Scientist: A histidine sits among hydrophobic residues on the strands of our target, a C-type lectin domain-containing protein from Neognathae birds.

The target sequence is: MDQSRKGCSCPHCPEQWVTYRESCYFFSQEKKDWNSSQESCWAQGAHLLVISNTSEIAGLLPEDAHQISLIGLQNRTGSGWTWEDGSKLSGQKVLSNTLVQKCAVLLEGAIHASSCEVFAPRICEKSLQ

The starting antibody Fv, with heavy (HC) and light (LC) chains, is: VH: QVQLQESGPGLVKPSETLSLTCTVSGFSVSDHDLHWVRQAPGKGLEWLGVILLSGITLYNTPFTSRLTISVDTSKNQFSLKLSSVTAADTAVYYCARSIDTYFDHWGQGTLVTVSS VL: EIVLTQSPDFQSVTPKEKVTITCRASQSVGKFLHWYQQKPDQSPKLLIKHASELQSGIPSRFSGSGSGTDFTLTINSLEAEDAATYYCQQDLLFRSTFGQGTKLEIK

Folding the sequences together gives this model.
């Protein structure tokens, strides 16, 4: 039966979201600061991007090579760089020699430190479930 | 002691390419974000572009079609090429490095005159 | 693009007076606004970083304040050597911009 191969009721991402492995990703063009960006992701049942491994970075490059996107990574007093799910950096490098910029952006596959006050696009992520 | 020094021709003909090199000492070009800034006579500072730690280049919008910034790690240098120059490109050109979003060290600047 | 607008463009000032120069950003830059002094035929010199932090070696008569979009550079008791052009600068999204400059002359 060809229908069982086509008619799978598998979870899928909402319209305008990108599917990659077991997650859905939304590349917002709306510019907000970090806190407002996180709230915007929450309103869609998502959170700012949490990068689990380097292959996820490669799959998430924006169409615009120069687009800068806020992600769910902050440098917290006492804890250092920590993802919004509570995990620490693992194999990723935050490019910047700064102790004063506490948020991060993704630019052309690299993680750069940024101000939390910058108005920038964002990447939201949620699970396929 | 951190130092940056610009070098290149002081006179360039219209329609040709302006080429400058910044030689750095006291740090590696691969360890900092590196910028070009210019200043036309009697005018303010104009940011031209940057080469980031990652190797990504970003250019000020009016220059995106004419400007190339590159790095030569083996010589500890980075360079600027500005194509199709006109008299409006006559300026003092500075190289600089940034840390924590500010420019902590600047070259001495080099005057480039575009004259037919 | 983040546009920085300085005020005034030019000011003639008597020594020992207090001088205030403002910089307004077209969008918030938080505390990431920096001030430079440039004397004739010299490279710019960093005065104030992160809105209010005095750079090492800069006289204490210089101070900075502000956050978000409105910033001020203050020179308490101006000295003759402070005749220069002053610039504000930001680099929040890796694309740096400068204010148009404020020229101070001593009378």

How does the antibody meet that histidine?

Colleague: Target H112 touches HC L52 and LC F94, while CDR-H3 lies along the target loop from N97 to V100. Numbering runs sequentially along each chain. All structures and binding effects here are computed, and none is measured.

Scientist: What happens with HC L53F and S54R, in CDR-H2?

Colleague: The calculation strongly disfavors this mutant. HC L53 only grazes target L95 and S96, and HC S54 grazes target L95, A110 and H112. The larger side chains may not fit there, but the mutant has no reliable pose to confirm that. The starting design remains the baseline.

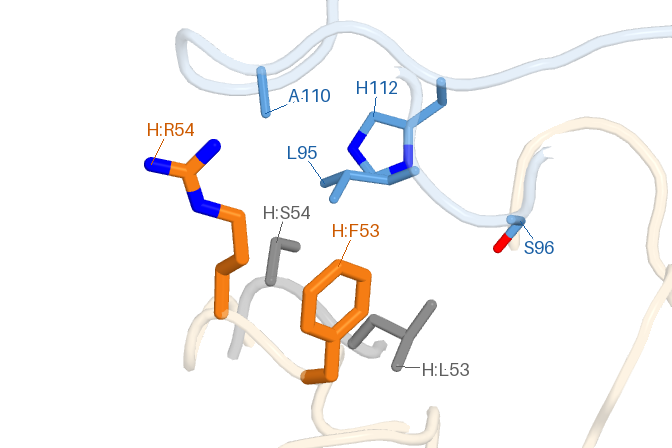
HC L53F and S54R near target L95, S96, A110 and H112, with old side chains gray, new ones orange and target residues blue. The close-ups each come from a single predicted structure, whose polar contacts are dashed; a bond that most other predictions lack is treated as absent in the text.

Scientist: And HC I56H in CDR-H2, with HC D100Q in CDR-H3?

Colleague: That pair is computed to be very unfavorable. HC I56 rests against target L107 and E108, while HC D100 hydrogen-bonds to target T98 and touches V100. Histidine makes a hydrophobic contact more polar, and glutamine removes a charge. Either could matter, and the new contacts are uncertain.

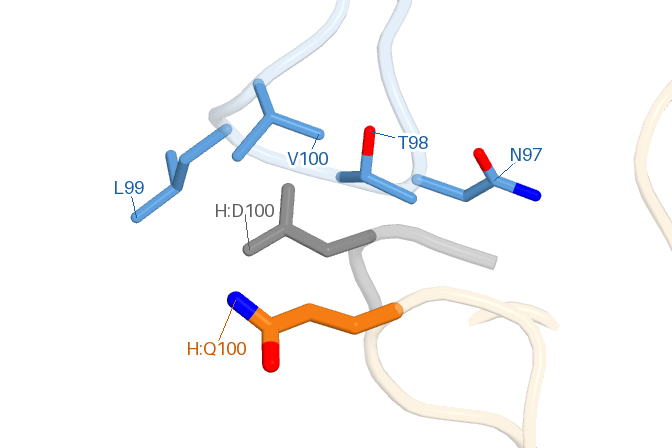
HC D100Q beside target N97, T98, L99 and V100.

Scientist: How about HC I56K with HC I99Y in CDR-H3?

Colleague: By the model, it is much less likely to bind. Lysine might seem suited to target E108, but it also brings charge beside L107. Tyrosine puts a large ring where HC I99 meets target N97. Neither can be placed with confidence.

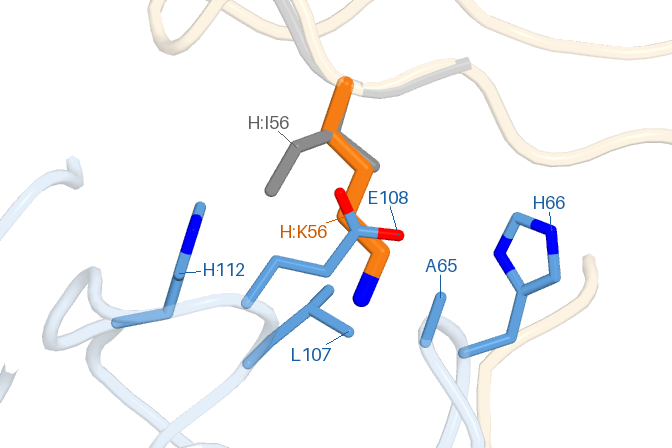
HC I56K overlaid on the baseline pose, near target L107, E108 and H112.

Scientist: What about HC L52N in CDR-H2 and LC F94V in CDR-L3?

Colleague: They are heavily disfavored by the calculation. Both original residues contact target H112, and LC F94 also covers target I68 and V105. Polar asparagine and smaller valine probably leave this hydrophobic patch poorly covered, though no dependable pose emerges.

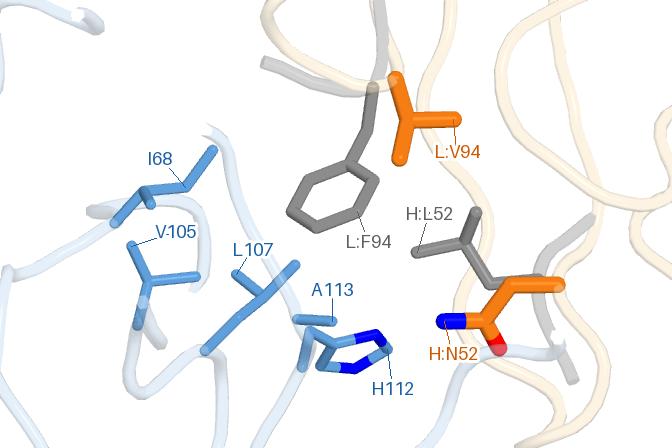
HC L52N and LC F94V overlaid on the baseline pose, near target I68, V105 and H112.

Scientist: Suppose we combine HC D100V with LC R95S in CDR-L3.

Colleague: The result is computed to be highly unfavorable. Valine cannot make the side-chain hydrogen bond that HC D100 makes to target T98. LC R95 only brushes target H66, but might support its own loop. The mutant's placement is unresolved.

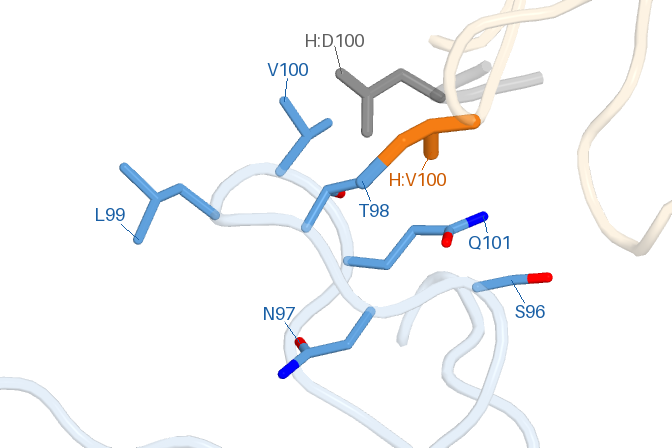
HC D100V beside the target loop from S96 to Q101.

Scientist: And HC I56R with LC F32S in CDR-L1?

Colleague: This mutant is far less likely to bind, by the model. Serine removes the ring lying against target V100, Q101 and S115, and no trustworthy pose remains. Arginine, like histidine and lysine, may suit target L107 less than isoleucine does, although each comes with a second mutation.

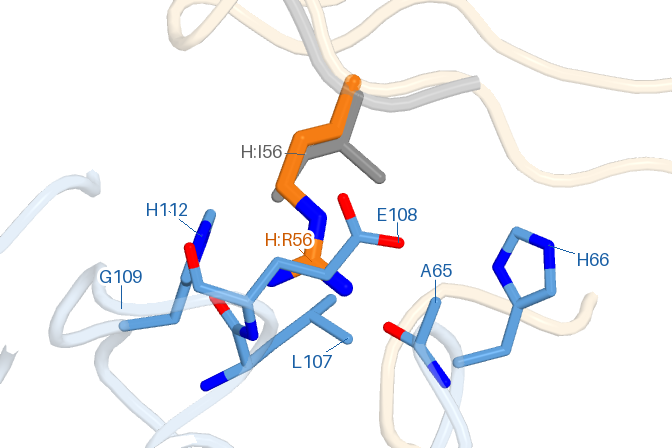
HC I56R overlaid on the baseline pose, near target H66, L107 and E108.

Scientist: What do LC D91L and L92I do in CDR-L3?

Colleague: The calculation strongly favors them, and they become the baseline. LC I92 keeps leucine's contacts with target S115 and V118, and LC position 91 has no persistent target contact before or after. Elsewhere, HC T101 now meets target Q101. Replacing the aspartate may help the antibody's loops settle together, but the contacts hardly explain so large a gain.

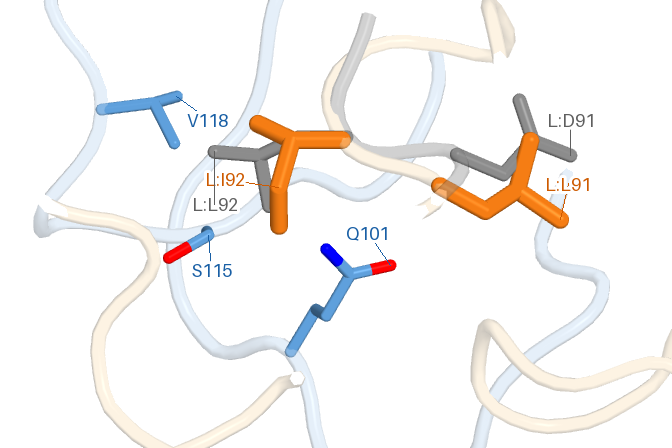
LC D91L and L92I with target Q101, S115 and V118.

Scientist: From there, what about HC S98H and D100H in CDR-H3?

Colleague: They are computed to be unfavorable, so the baseline stays. HC S98 has a backbone hydrogen bond to target N97, which the histidine merely brushes. HC H100 keeps the hydrogen bond to target T98, but loses aspartate's bond to the L99 backbone and its contact with V100. LC F32 also leaves target V100. A new bond from HC S54 to target H112 apparently does not compensate.

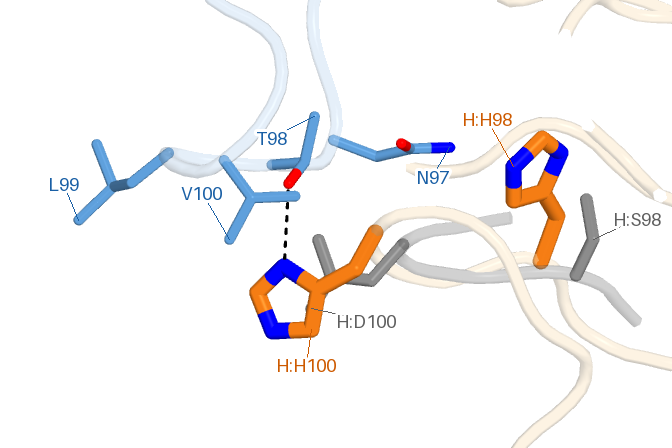
HC S98H and D100H along target N97, T98, L99 and V100.

Scientist: How does HC S54P fare with LC F32L?

Colleague: It is strongly disfavored by the calculation. HC S54 lies lightly against target L95 and H112, and proline could distort its turn. Leucine keeps LC position 32 hydrophobic but, like serine, offers no flat ring to target V100, Q101 and S115. Without a credible pose, both explanations are tentative.

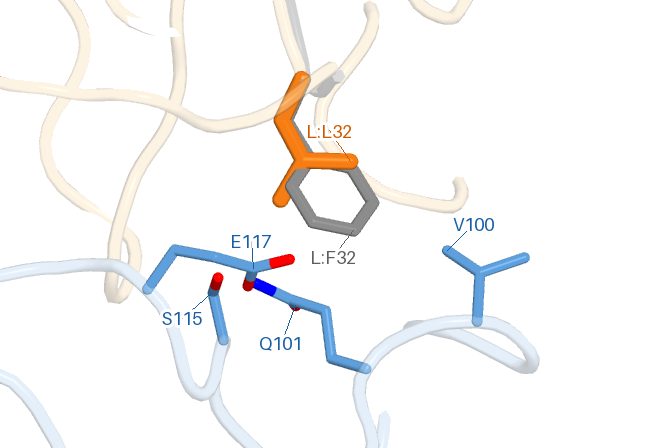
LC F32L overlaid on the baseline pose, near target V100, Q101, S115 and E117.

Scientist: And HC S54I with HC I99E?

Colleague: Binding is much less likely, by the model. Isoleucine replaces the small hydroxyl group near target L95 and H112 with branched bulk. Glutamate adds charge where HC I99 now only skims target N97. Crowding or the cost of burying charge could contribute, but the new arrangement is uncertain.

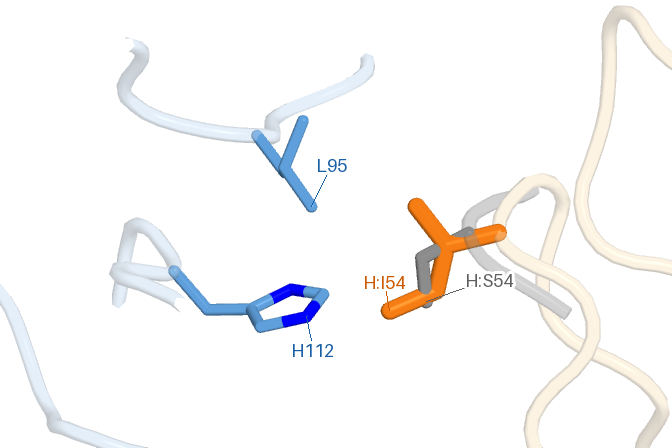
HC S54I near target L95 and H112.

Scientist: What about HC H32Y in CDR-H1 and HC T101H in CDR-H3?

Colleague: This pair is computed to be favorable and joins the baseline. HC Y32 rests against target N97, which histidine only grazed. HC H101 trades threonine's contact with target Q101 for a hydrogen bond to the S115 backbone, plausibly through its longer reach.

Hydrogen bonds also form from the HC D31 backbone to target N97, HC S54 to target H112, and LC Q27 to target K31. Those from HC S98 to target N97 and HC D100 to target T98 and L99 disappear. Neither mutation can take sole credit for this rearrangement.

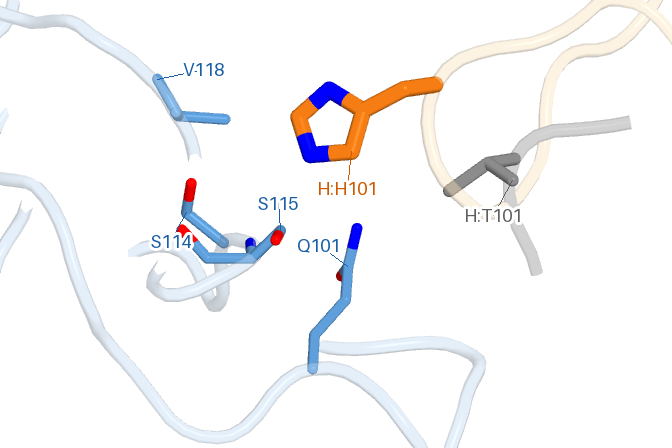
HC T101H with target Q101, S114, S115 and V118.

Scientist: Consider HC L58T in CDR-H2, with LC R95K.

Colleague: The calculation disfavors that by a wide margin. HC L58 leans on target L107, which shorter, polar threonine may cover poorly. LC R95 has no lasting target contact, so any cost of lysine may be indirect. The mutant finds no convincing pose.

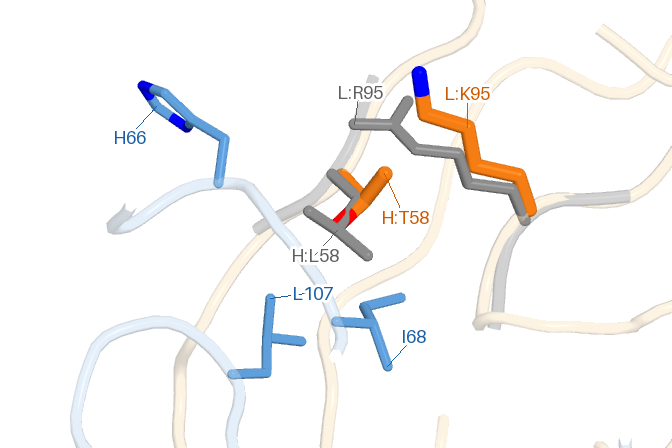
HC L58T and LC R95K near target H66, I68 and L107.

Scientist: What happens with LC I92M and L93K in CDR-L3?

Colleague: They are computed to be very unfavorable. LC I92 touches target V118, and LC L93 nestles against target I68, V118 and A120. That nonpolar surface probably suits a charged lysine poorly, and methionine adds flexibility. Their actual contacts cannot be assigned.

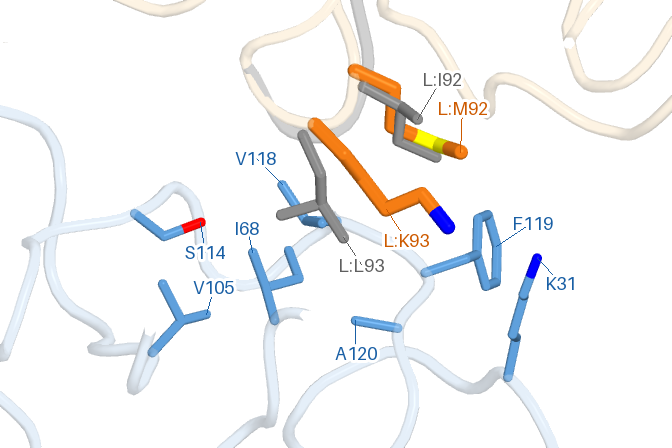
LC I92M and L93K near target I68, V118 and A120.

Scientist: And HC Y32F with LC R95P?

Colleague: By the model, this mutant is far less likely to bind. Phenylalanine removes the hydroxyl from the ring beside target N97, while proline constrains the CDR-L3 backbone. Serine, lysine and proline at LC position 95 all occur in disfavored pairs, hinting at a structural role for arginine, but no firm pose or single mutation establishes it.

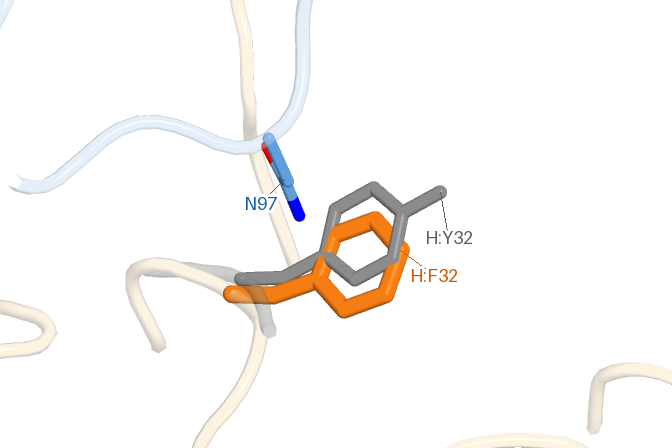
HC Y32F beside target N97.

Scientist: How about HC L52W and L53V?

Colleague: Together they are strongly disfavored by the calculation. HC L52 sits against target H112, and HC L53 now lies on target L95 and S96. Tryptophan may be too large and valine too short, though the mutant's geometry is unclear.

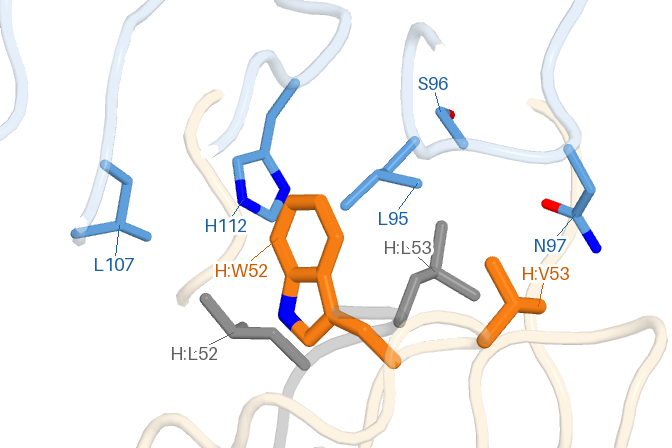
HC L52W and L53V near target L95, S96 and H112.

Scientist: What about HC G55R in CDR-H2 and LC G30A in CDR-L1?

Colleague: The calculation favors them, and both are kept. HC position 55 makes no sustained target contact either way, and LC A30 adds just a light touch on target E117. HC I99 gains contact with target N97 as HC Y32 loses it, and HC H101 settles against target S115. Replacing glycines may stiffen the loops, but direct contacts do not explain the gain.

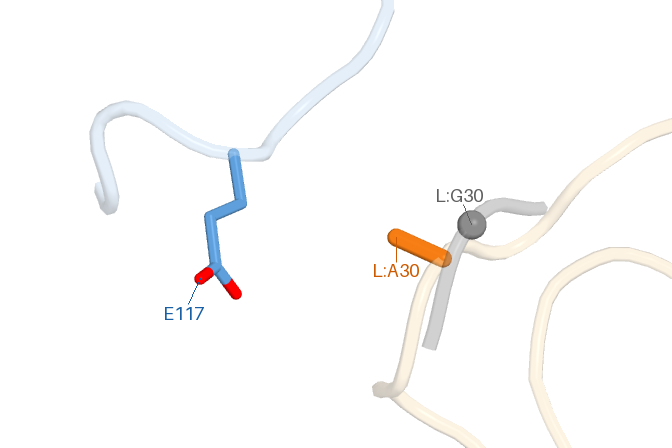
LC G30A beside target E117.

Scientist: Which design comes out best overall?

Colleague: The one carrying HC H32Y, G55R and T101H with LC G30A, D91L and L92I. By the model, it is much more likely to bind than the start, and its interface is confidently predicted.

Its sequence is: VH: QVQLQESGPGLVKPSETLSLTCTVSGFSVSDYDLHWVRQAPGKGLEWLGVILLSRITLYNTPFTSRLTISVDTSKNQFSLKLSSVTAADTAVYYCARSIDHYFDHWGQGTLVTVSS VL: EIVLTQSPDFQSVTPKEKVTITCRASQSVAKFLHWYQQKPDQSPKLLIKHASELQSGIPSRFSGSGSGTDFTLTINSLEAEDAATYYCQQLILFRSTFGQGTKLEIK

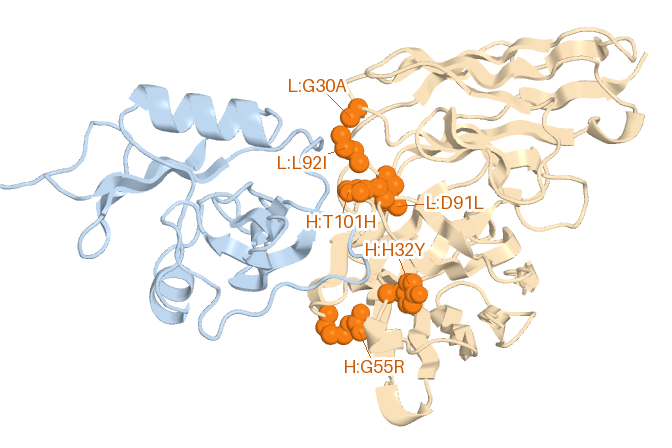
The final complex, with the target pale blue, the antibody pale orange and side chains that differ from the start as orange spheres.

Scientist: So what does this target want from a binder?

Colleague: The predictions favor hydrophobic side chains over its strands and neighboring loops. HC L52 and LC F94 meet target H112, HC I56 and L58 cover target L107, and HC L53 lies on target L95. LC I92, L93 and F94 together cover target I68, V105, V118 and A120, while aromatic LC F32 rests on target S115, E117 and V118.

Around these, they favor polar partners: small HC S54 bonding to target H112, HC H101 to target Q101 and the S115 backbone, the HC D31 backbone to target N97, and LC Q27 to target K31. LC K31 forms a salt bridge with target E117.

Because every mutation comes in a pair, single-position rules are inferences. Still, the predictions favor keeping LC R95 and the LC F32 ring, and avoiding charge or polarity on the hydrophobic contacts, size changes at HC positions 52 and 53, and bulk or proline at HC position 54.